Fitting a nanobody to a TNase-like protein from Gemmataceae

The site on this TNase-like domain-containing protein from Gemmataceae posed a mixed chemical problem. A hydrophobic N-terminal stretch lay near exposed tyrosines, arginines and acidic residues, so a binder had to cover greasy surface while accommodating both kinds of charge. All structures and outcomes here were computed, with each mutation's effect inferred from a predicted complex and never measured.

Target sequence: MIPLLYVFALCTAIDGDTLRCGDERVRLARIDSVERGQPGFQEAKDAMRLMIEGKEVRCYVRKREKYGRLLGECGTAETPSLSDAMLDRGLAEPYRGKP

Starting nanobody: DVQLVESGGGLVQAGGSLRLSCAASGFTFGSYAMYWGRQAPGKGREWVSGINSDGDNTAYASSVKGRFTISRDNAKNTLYLQMNNLKPEDTALYYCVKVTPTFDSDGNPKAEEEYWGQGTQVTVSS

Backbone model:
């Protein structure tokens, strides 16, 4: 199945691995970021926000989860893979159970 | 060669409706997600809507959600956009778009090839 492209003009960070883009929430499938209440949460969220605020975000979505959250991978022109950027900065870990 | 030919544009009053069509050839239409894009006067190109290869998953820009409906007929190699409750800000050249990403070993899009048709003009008067 080829993922479906979504292009968003306005996104904010919910946390280091989840975006809010208009009325959609998008979960970055390849990573797990630090959970709320753990050390580094705000740093991860701030890093994500700085990568996406004011920029067009392109997401390839493989599915819509049960409660409506989109699952996929996203990037901007400046940061082609948000997941790679978070991994490279040590602000997320690879999601377990994925190749 | 990929060919995408749009039709169905025109002049319509605000609140009106139009149905756009895109005849596709040069590739296996039913194997690819397809998209509509548009370009308003003096603005860059804007993604409008997308539909997966079998038609059971659709996506819309927030500005058109609830008013526009994307659909496809794979037997006829045709993509459609039903546009209802049109507004002056919908005035644009509308394009049928094929996006063909490649993915690296980690699953990230590595390169994208975009094929855009010639477009069909939609003009919404107030």
């Amino acid at each position: 199945m080829i993922p479906l492209l979504y292009v968003f003009a306005l996104c904010t960070a919910i946390d280091g691995d989840t975006l809010r883009c208009g009325d959609e929430r998008v979960r970055l499938a390849r990573i797990d970021s630090v959970e709320r209440g753990q050390p580094g949460f705000q740093e991860a969220k701030d890093a994500m926000r700085l990568m996406i605020e004011g920029k067009e975000v392109r997401c390839y979505v493989r599915k819509r989860e049960k409660y409506g959250r989109l699952l996929g991978e996203c990037g901007t022109a400046e940061t082609p893979s948000l997941s790679d950027a978070m991994l490279d900065r040590g602000l997320a870990e690879p999601y377990r159970g994925k190749p | 060669d990929v060919q995408l030919v749009e039709s169905g544009g025109g002049l319509v009053q605000a609140g009106g409706s139009l149905r756009l069509s895109c005849a596709a050839s040069g590739f296996t239409f039913g194997s690819y997600a397809m998209y509509w894009g548009r370009q308003a006067p003096g603005k860059g190109r804007e993604w409008v809507s997308g539909i997966n290869s079998d038609g059971d998953n659709t996506a819309y820009a927030s500005s058109v959600k609830g008013r526009f409906t994307i659909s496809r007929d794979n037997a006829k190699n045709t993509l459609y956009l039903q546009m209802n409750n049109l507004k002056p800000e919908d005035t644009a050249l509308y394009y049928c778009v094929k996006v063909t990403p490649t993915f690296d070993s980690d699953g990230n899009p590595k390169a994208e090839e975009e094929y855009w048709g010639q477009g069909t003009q939609v003009t919404v008067s107030s």

Numbering runs sequentially along each chain, with no antibody scheme, and all mutations are in the binder. Initially, the binder's Tyr35 and Trp47 lay along target residues Leu4 to Val7, while its CDR3 reached target Arg30, Arg58, Tyr60 and Asp84.

The first step, Y32K+Y35I+P109A+E112Y, was predicted to be severely damaging. Binder Tyr35 had hydrogen-bonded to the backbone of target Leu5, Pro109 had rested on target Tyr60, and Glu112 had engaged both that ring and target Arg58. The variant could not be placed reliably, and with so much changed, no single mutation could be blamed.

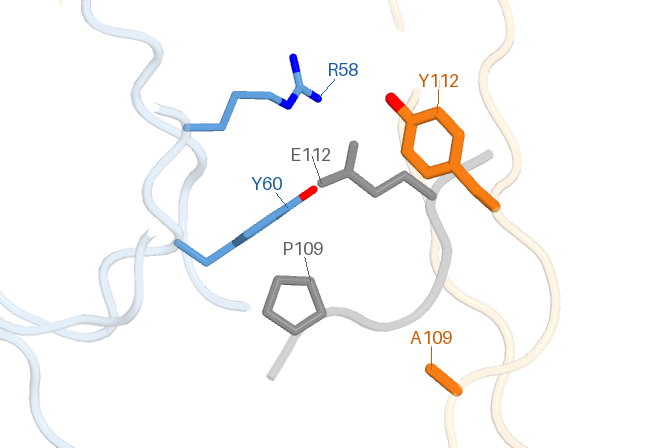
P109A and E112Y overlaid on the earlier pose near target Arg58 and Tyr60, with old side chains gray, new ones orange and target residues blue. Here and below, any dashes link polar atoms that lie close in one sampled model; a bond that most other predictions lack is treated as absent in the text.

Y35I+I51T underperformed the starting design by a wide margin in silico, again without a credible pose. In CDR2, Ile51 had only grazed target Leu4. Suspicion therefore fell on CDR1, where isoleucine could supply neither the reach nor the hydroxyl of Tyr35.

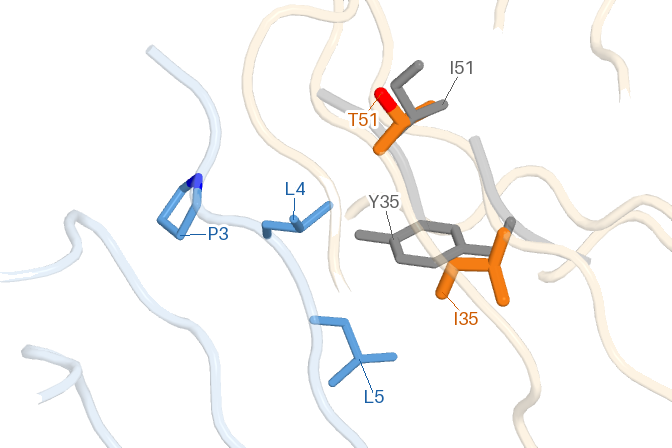
Y35I and I51T overlaid on the earlier pose beside target Pro3, Leu4 and Leu5.

With N57M+F103Y, predicted affinity was higher, and this became the best design so far. Asn57 in CDR2 had hardly reached target Leu4, whereas methionine lay against Leu4, Tyr6, Val61 and Lys63, plausibly because a long, flexible, nonpolar chain suited that patch. In CDR3, the ring at 103 traded target Tyr60 for Pro3. Either change could have outweighed the loss of binder Asn108's hydrogen bonds to target Ser81 and Asp84.

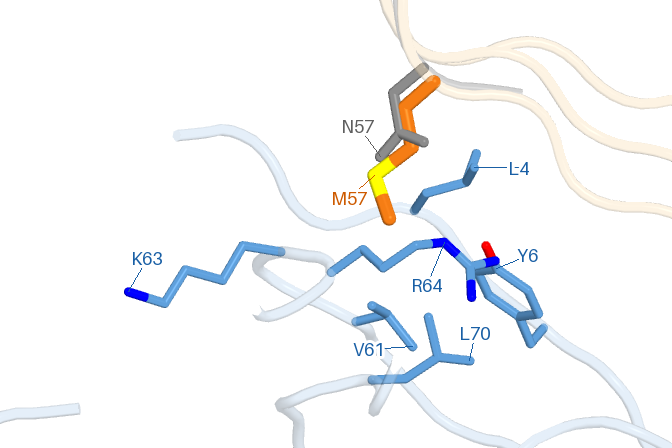
N57M among target Leu4, Tyr6, Val61 and Lys63.

I51H+S53G+N108K+K110V was predicted to be advantageous, and all four mutations were carried forward. Asn108 in CDR3 had leaned on target Arg30; lysine kept that contact and added a salt bridge to target Asp84, at the price of nearby like charges. His51 remained peripheral, and positions 53 and 110 made no lasting contact, although binder Asn52 gained a hydrogen bond to the backbone of target Ile2. The salt bridge was an attractive explanation, but was not tested alone.

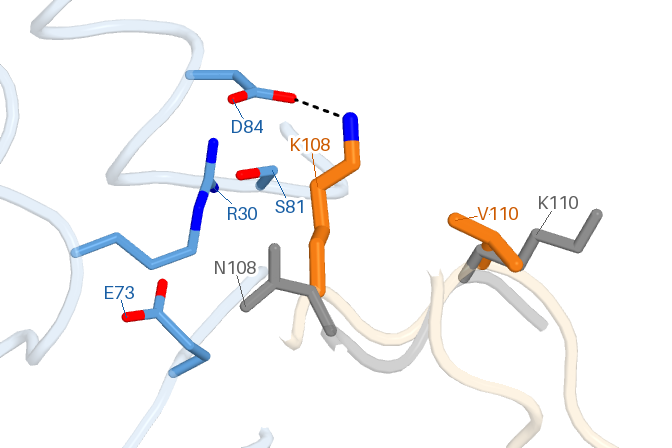
N108K and K110V with target Arg30, Glu73, Ser81 and Asp84.

D54L+A59R, both in CDR2, was predicted to be strongly deleterious, and no dependable complex emerged. Asp54 had hydrogen-bonded to the backbone of target Ile2, which a leucine side chain cannot do. Ala59 had sat against target Tyr6, where a long, charged arginine may not have fitted.

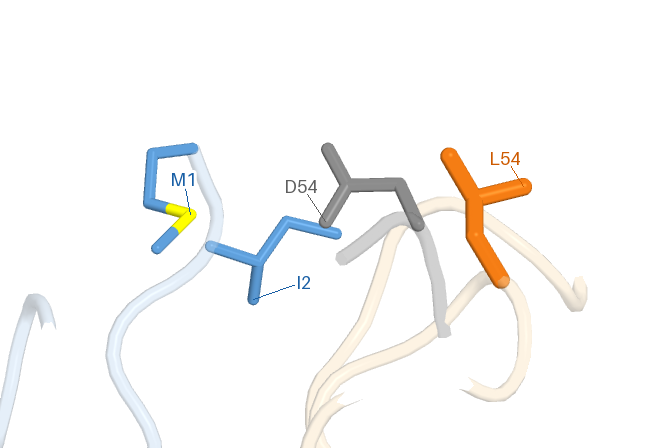
D54L overlaid on the earlier pose next to target Met1 and Ile2.

V99L+P109I outperformed the best design so far in silico and replaced it. In CDR3, Val99 had touched target Leu5, while the longer leucine met Tyr60; isoleucine at 109 kept proline's contact with that same ring. Better nonpolar coverage of Tyr60 may have compensated for the loss of binder Glu114's salt bridge to target Arg58 and Trp47's hydrogen bond to the Leu5 backbone.

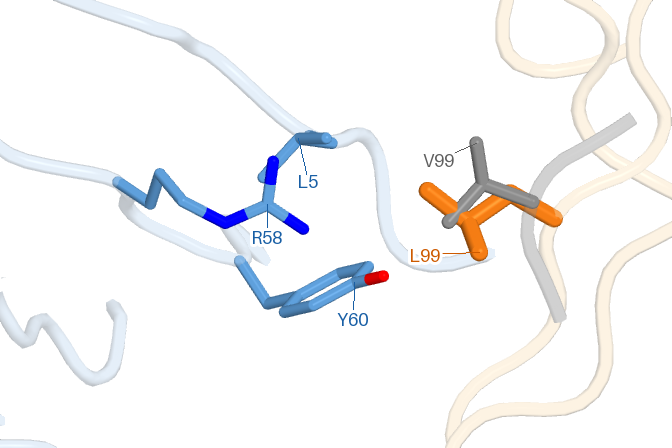
V99L beside target Leu5, Arg58 and Tyr60.

For S31M+N52F, predicted affinity was far lower, and the binding mode was unresolved. Ser31 in CDR1 had been marginal, but Asn52 had touched target Ile2 and Leu4 while hydrogen-bonding to the Ile2 backbone. Replacing that compact amide with a bulky ring unable to make the bond seemed the likelier cause.

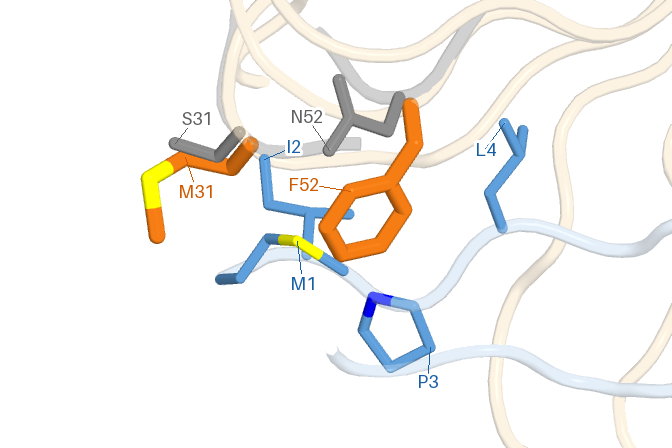
N52F and S31M overlaid on the earlier pose along target Met1 to Leu4.

A59G+L99S+K108R+I109M underperformed in silico. Arg108 preserved the salt bridge to target Asp84, and Met109 still lay on target Tyr60. Glycine at 59, however, loosened the contact with target Tyr6, and serine at 99 only brushed Tyr60. Shrinking these two nonpolar side chains probably left the interface less well filled.

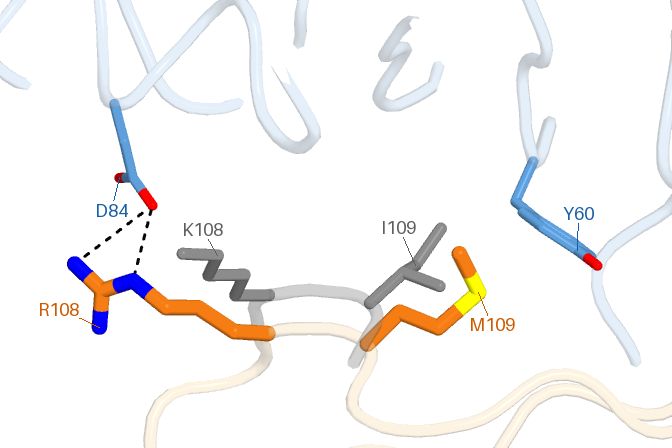
K108R and I109M near target Tyr60 and Asp84, with the old binder overlaid on the new pose.

Y35V+G53L+D54W+D106W was predicted to be highly damaging, and yielded no trustworthy pose. Valine removed the ring and hydroxyl that Tyr35 had presented to target Leu4 and Leu5. The other mutations added bulk where the binder had only skimmed target Met1, Ile2 and Arg30, so crowding may also have contributed.

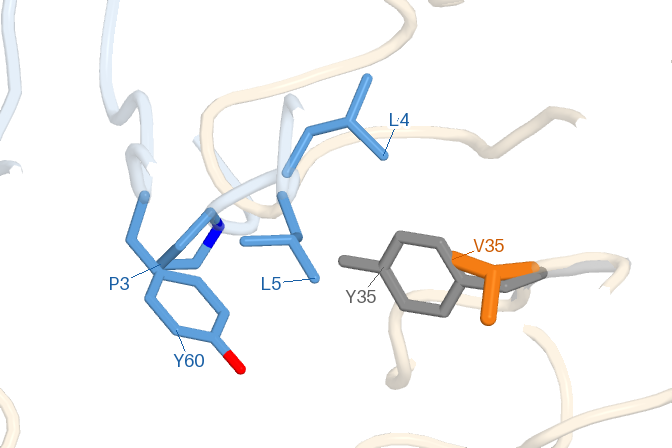
Y35V overlaid on the earlier pose with target Pro3, Leu4, Leu5 and Tyr60.

H51I+M57N+Y103F+I109P, which restored four starting residues, was predicted to be deleterious. Met57 had by then been touching target Met1, Tyr6 and Val61, and asparagine gave up all of these. Phe103 kept target Pro3 but exchanged Arg62 for Tyr60, and binder Asn52 lost its hold on target Ile2 and Leu4. This was consistent with methionine mattering at 57, without proving it.

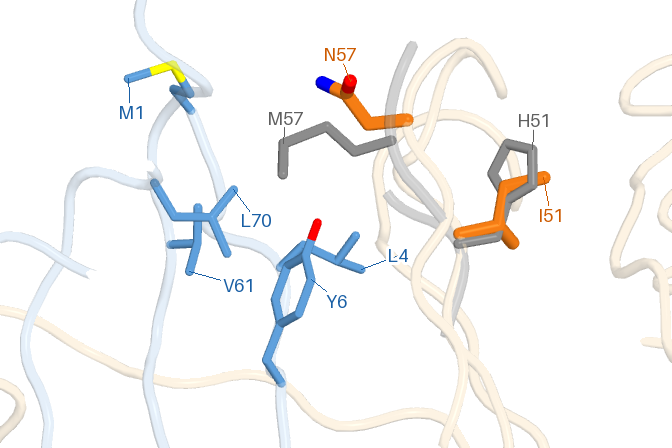
M57N and H51I with target Met1, Leu4, Tyr6 and Val61.

Predicted affinity was also lower for Y32H+Y35F+Y103I+D106R. Phe35 still lay against target Leu4 and Leu5 but lacked the backbone hydrogen bond, and Ile103 kept target Pro3 while losing Arg62. Positions 32 and 106 stayed peripheral. The retained pose suggested that a ring at 35 did part of tyrosine's job, with the hydroxyl perhaps doing the rest.

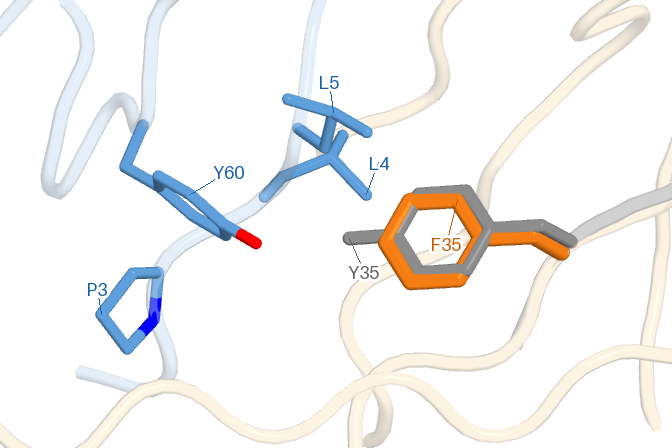
Y35F beside target Pro3, Leu4, Leu5 and Tyr60.

Y32L+D56N+L99S+G107V underperformed badly in silico. Serine at 99 again weakened the contact with target Tyr60, while positions 32, 56 and 107 had little or no contact before or after. The contacts did not fully explain so large a drop; losing the flexibility of Gly107 might have strained CDR3.

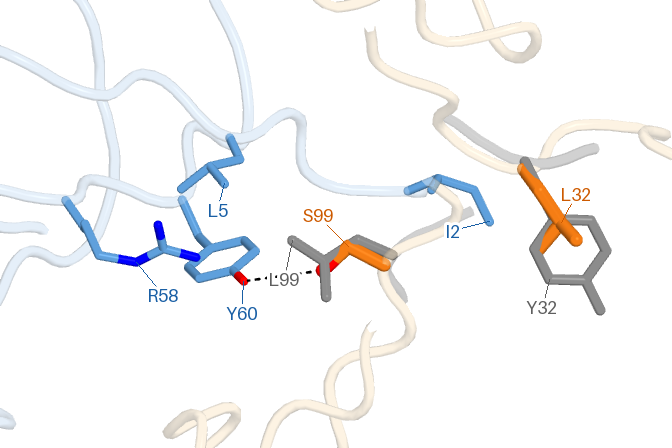
L99S and Y32L with target Ile2, Leu5, Arg58 and Tyr60.

Y35W+I109P was predicted to be very damaging. Tryptophan still touched target Leu5 but lost Leu4 and the backbone hydrogen bond, so a larger ring seemed a poor substitute. Pro109 made no sustained contact, though proline there had reached target Tyr60 in other designs, hinting that Trp35 disturbed the fit.

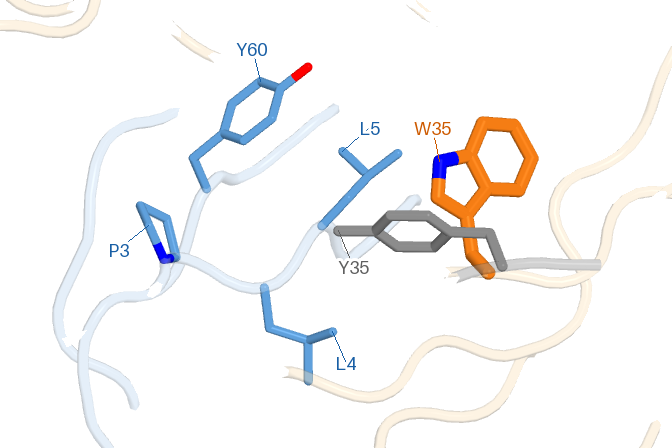
Y35W beside target Pro3, Leu4, Leu5 and Tyr60.

S31K+G107R was predicted to be neutral and was not kept. Lys31, like serine, only grazed target Ile2. Gly107 had been at the fringe of target Arg30 and Glu73, and arginine there approached the like charge of Arg62. Both positions apparently had room for a long side chain, but neither found a useful partner.

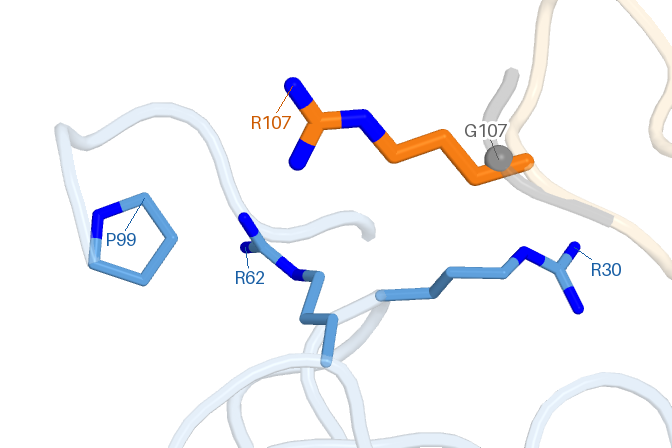
G107R near target Arg30, Arg62 and Pro99.

D54N+I109L was predicted to be tolerated, with no clear gain, so the best design so far stood. Residue 54 merely shifted a faint contact from target Met1 to Ile2. Leucine covered target Tyr60 as isoleucine had, suggesting that the exact branching at 109 mattered little.

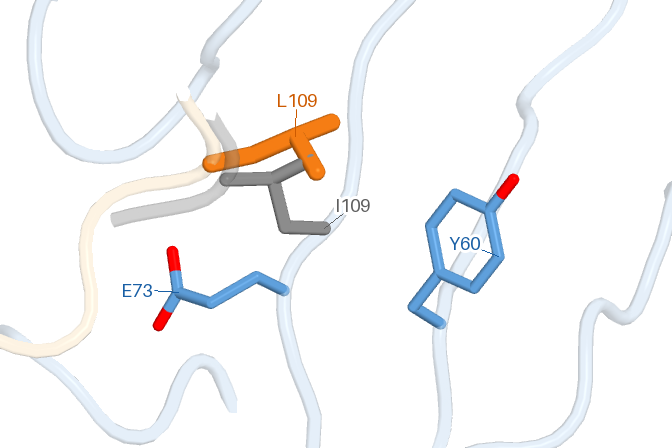
I109L with target Tyr60 and Glu73.

With Y32I+E112Y, predicted affinity was much lower. Tyr112 touched target Pro3, Leu5 and Tyr60 and hydrogen-bonded to the Pro3 backbone, but it gave up glutamate's salt bridge to Arg58 and hydrogen bond to Tyr60. Added surface evidently may not replace a matched charge. Position 32 stayed marginal, though an indirect effect of losing its ring could not be excluded.

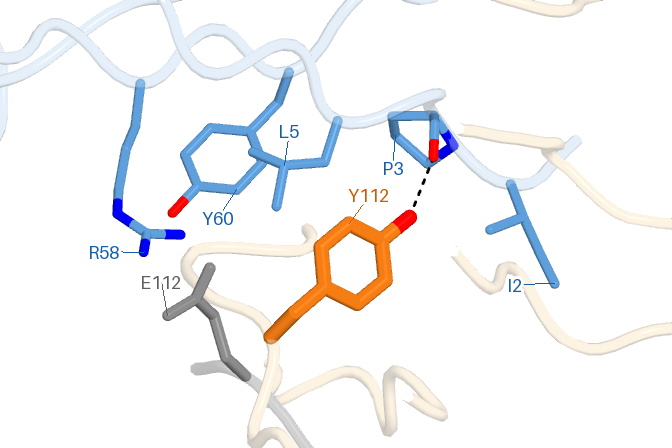
E112Y among target Pro3, Leu5, Arg58 and Tyr60.

The best design overall came from the sixth step and carried I51H+S53G+N57M+V99L+F103Y+N108K+P109I+K110V. It far outperformed the start in silico, with a confidently modelled interface.

Final nanobody: DVQLVESGGGLVQAGGSLRLSCAASGFTFGSYAMYWGRQAPGKGREWVSGHNGDGDMTAYASSVKGRFTISRDNAKNTLYLQMNNLKPEDTALYYCVKLTPTYDSDGKIVAEEEYWGQGTQVTVSS

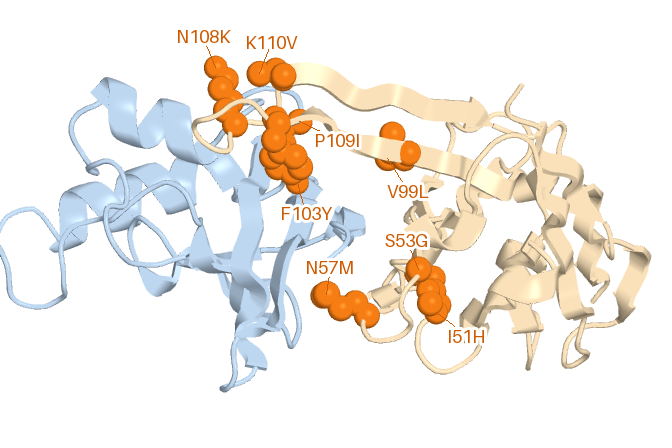
The whole final complex, with the target pale blue, the binder pale orange and side chains that differ from the start as orange spheres.

Against the target's N-terminal stretch, the predictions favored nonpolar contact combined with backbone hydrogen bonds: binder Tyr35 at Leu4 and Leu5, Trp47 along Leu5 to Val7, and Asn52 at Ile2. They also favored a flexible methionine at 57 and a small alanine at 59 against target Tyr6, and Tyr103 between target Pro3 and Arg62. Target Tyr60 was best served by aliphatic side chains, leucine at 99 and isoleucine or leucine at 109, alongside binder Pro101. The preferred charge pairs were binder Glu112 with target Arg58 and binder Lys108 with target Asp84.

Because mutations always came in groups, these preferences remained inferences. On that footing, the predictions argued against replacing Tyr35 or Tyr32, putting bulk at 52 or 59, shrinking 57 or 99 to a small polar residue, or trading the charge at 112 for an aromatic ring.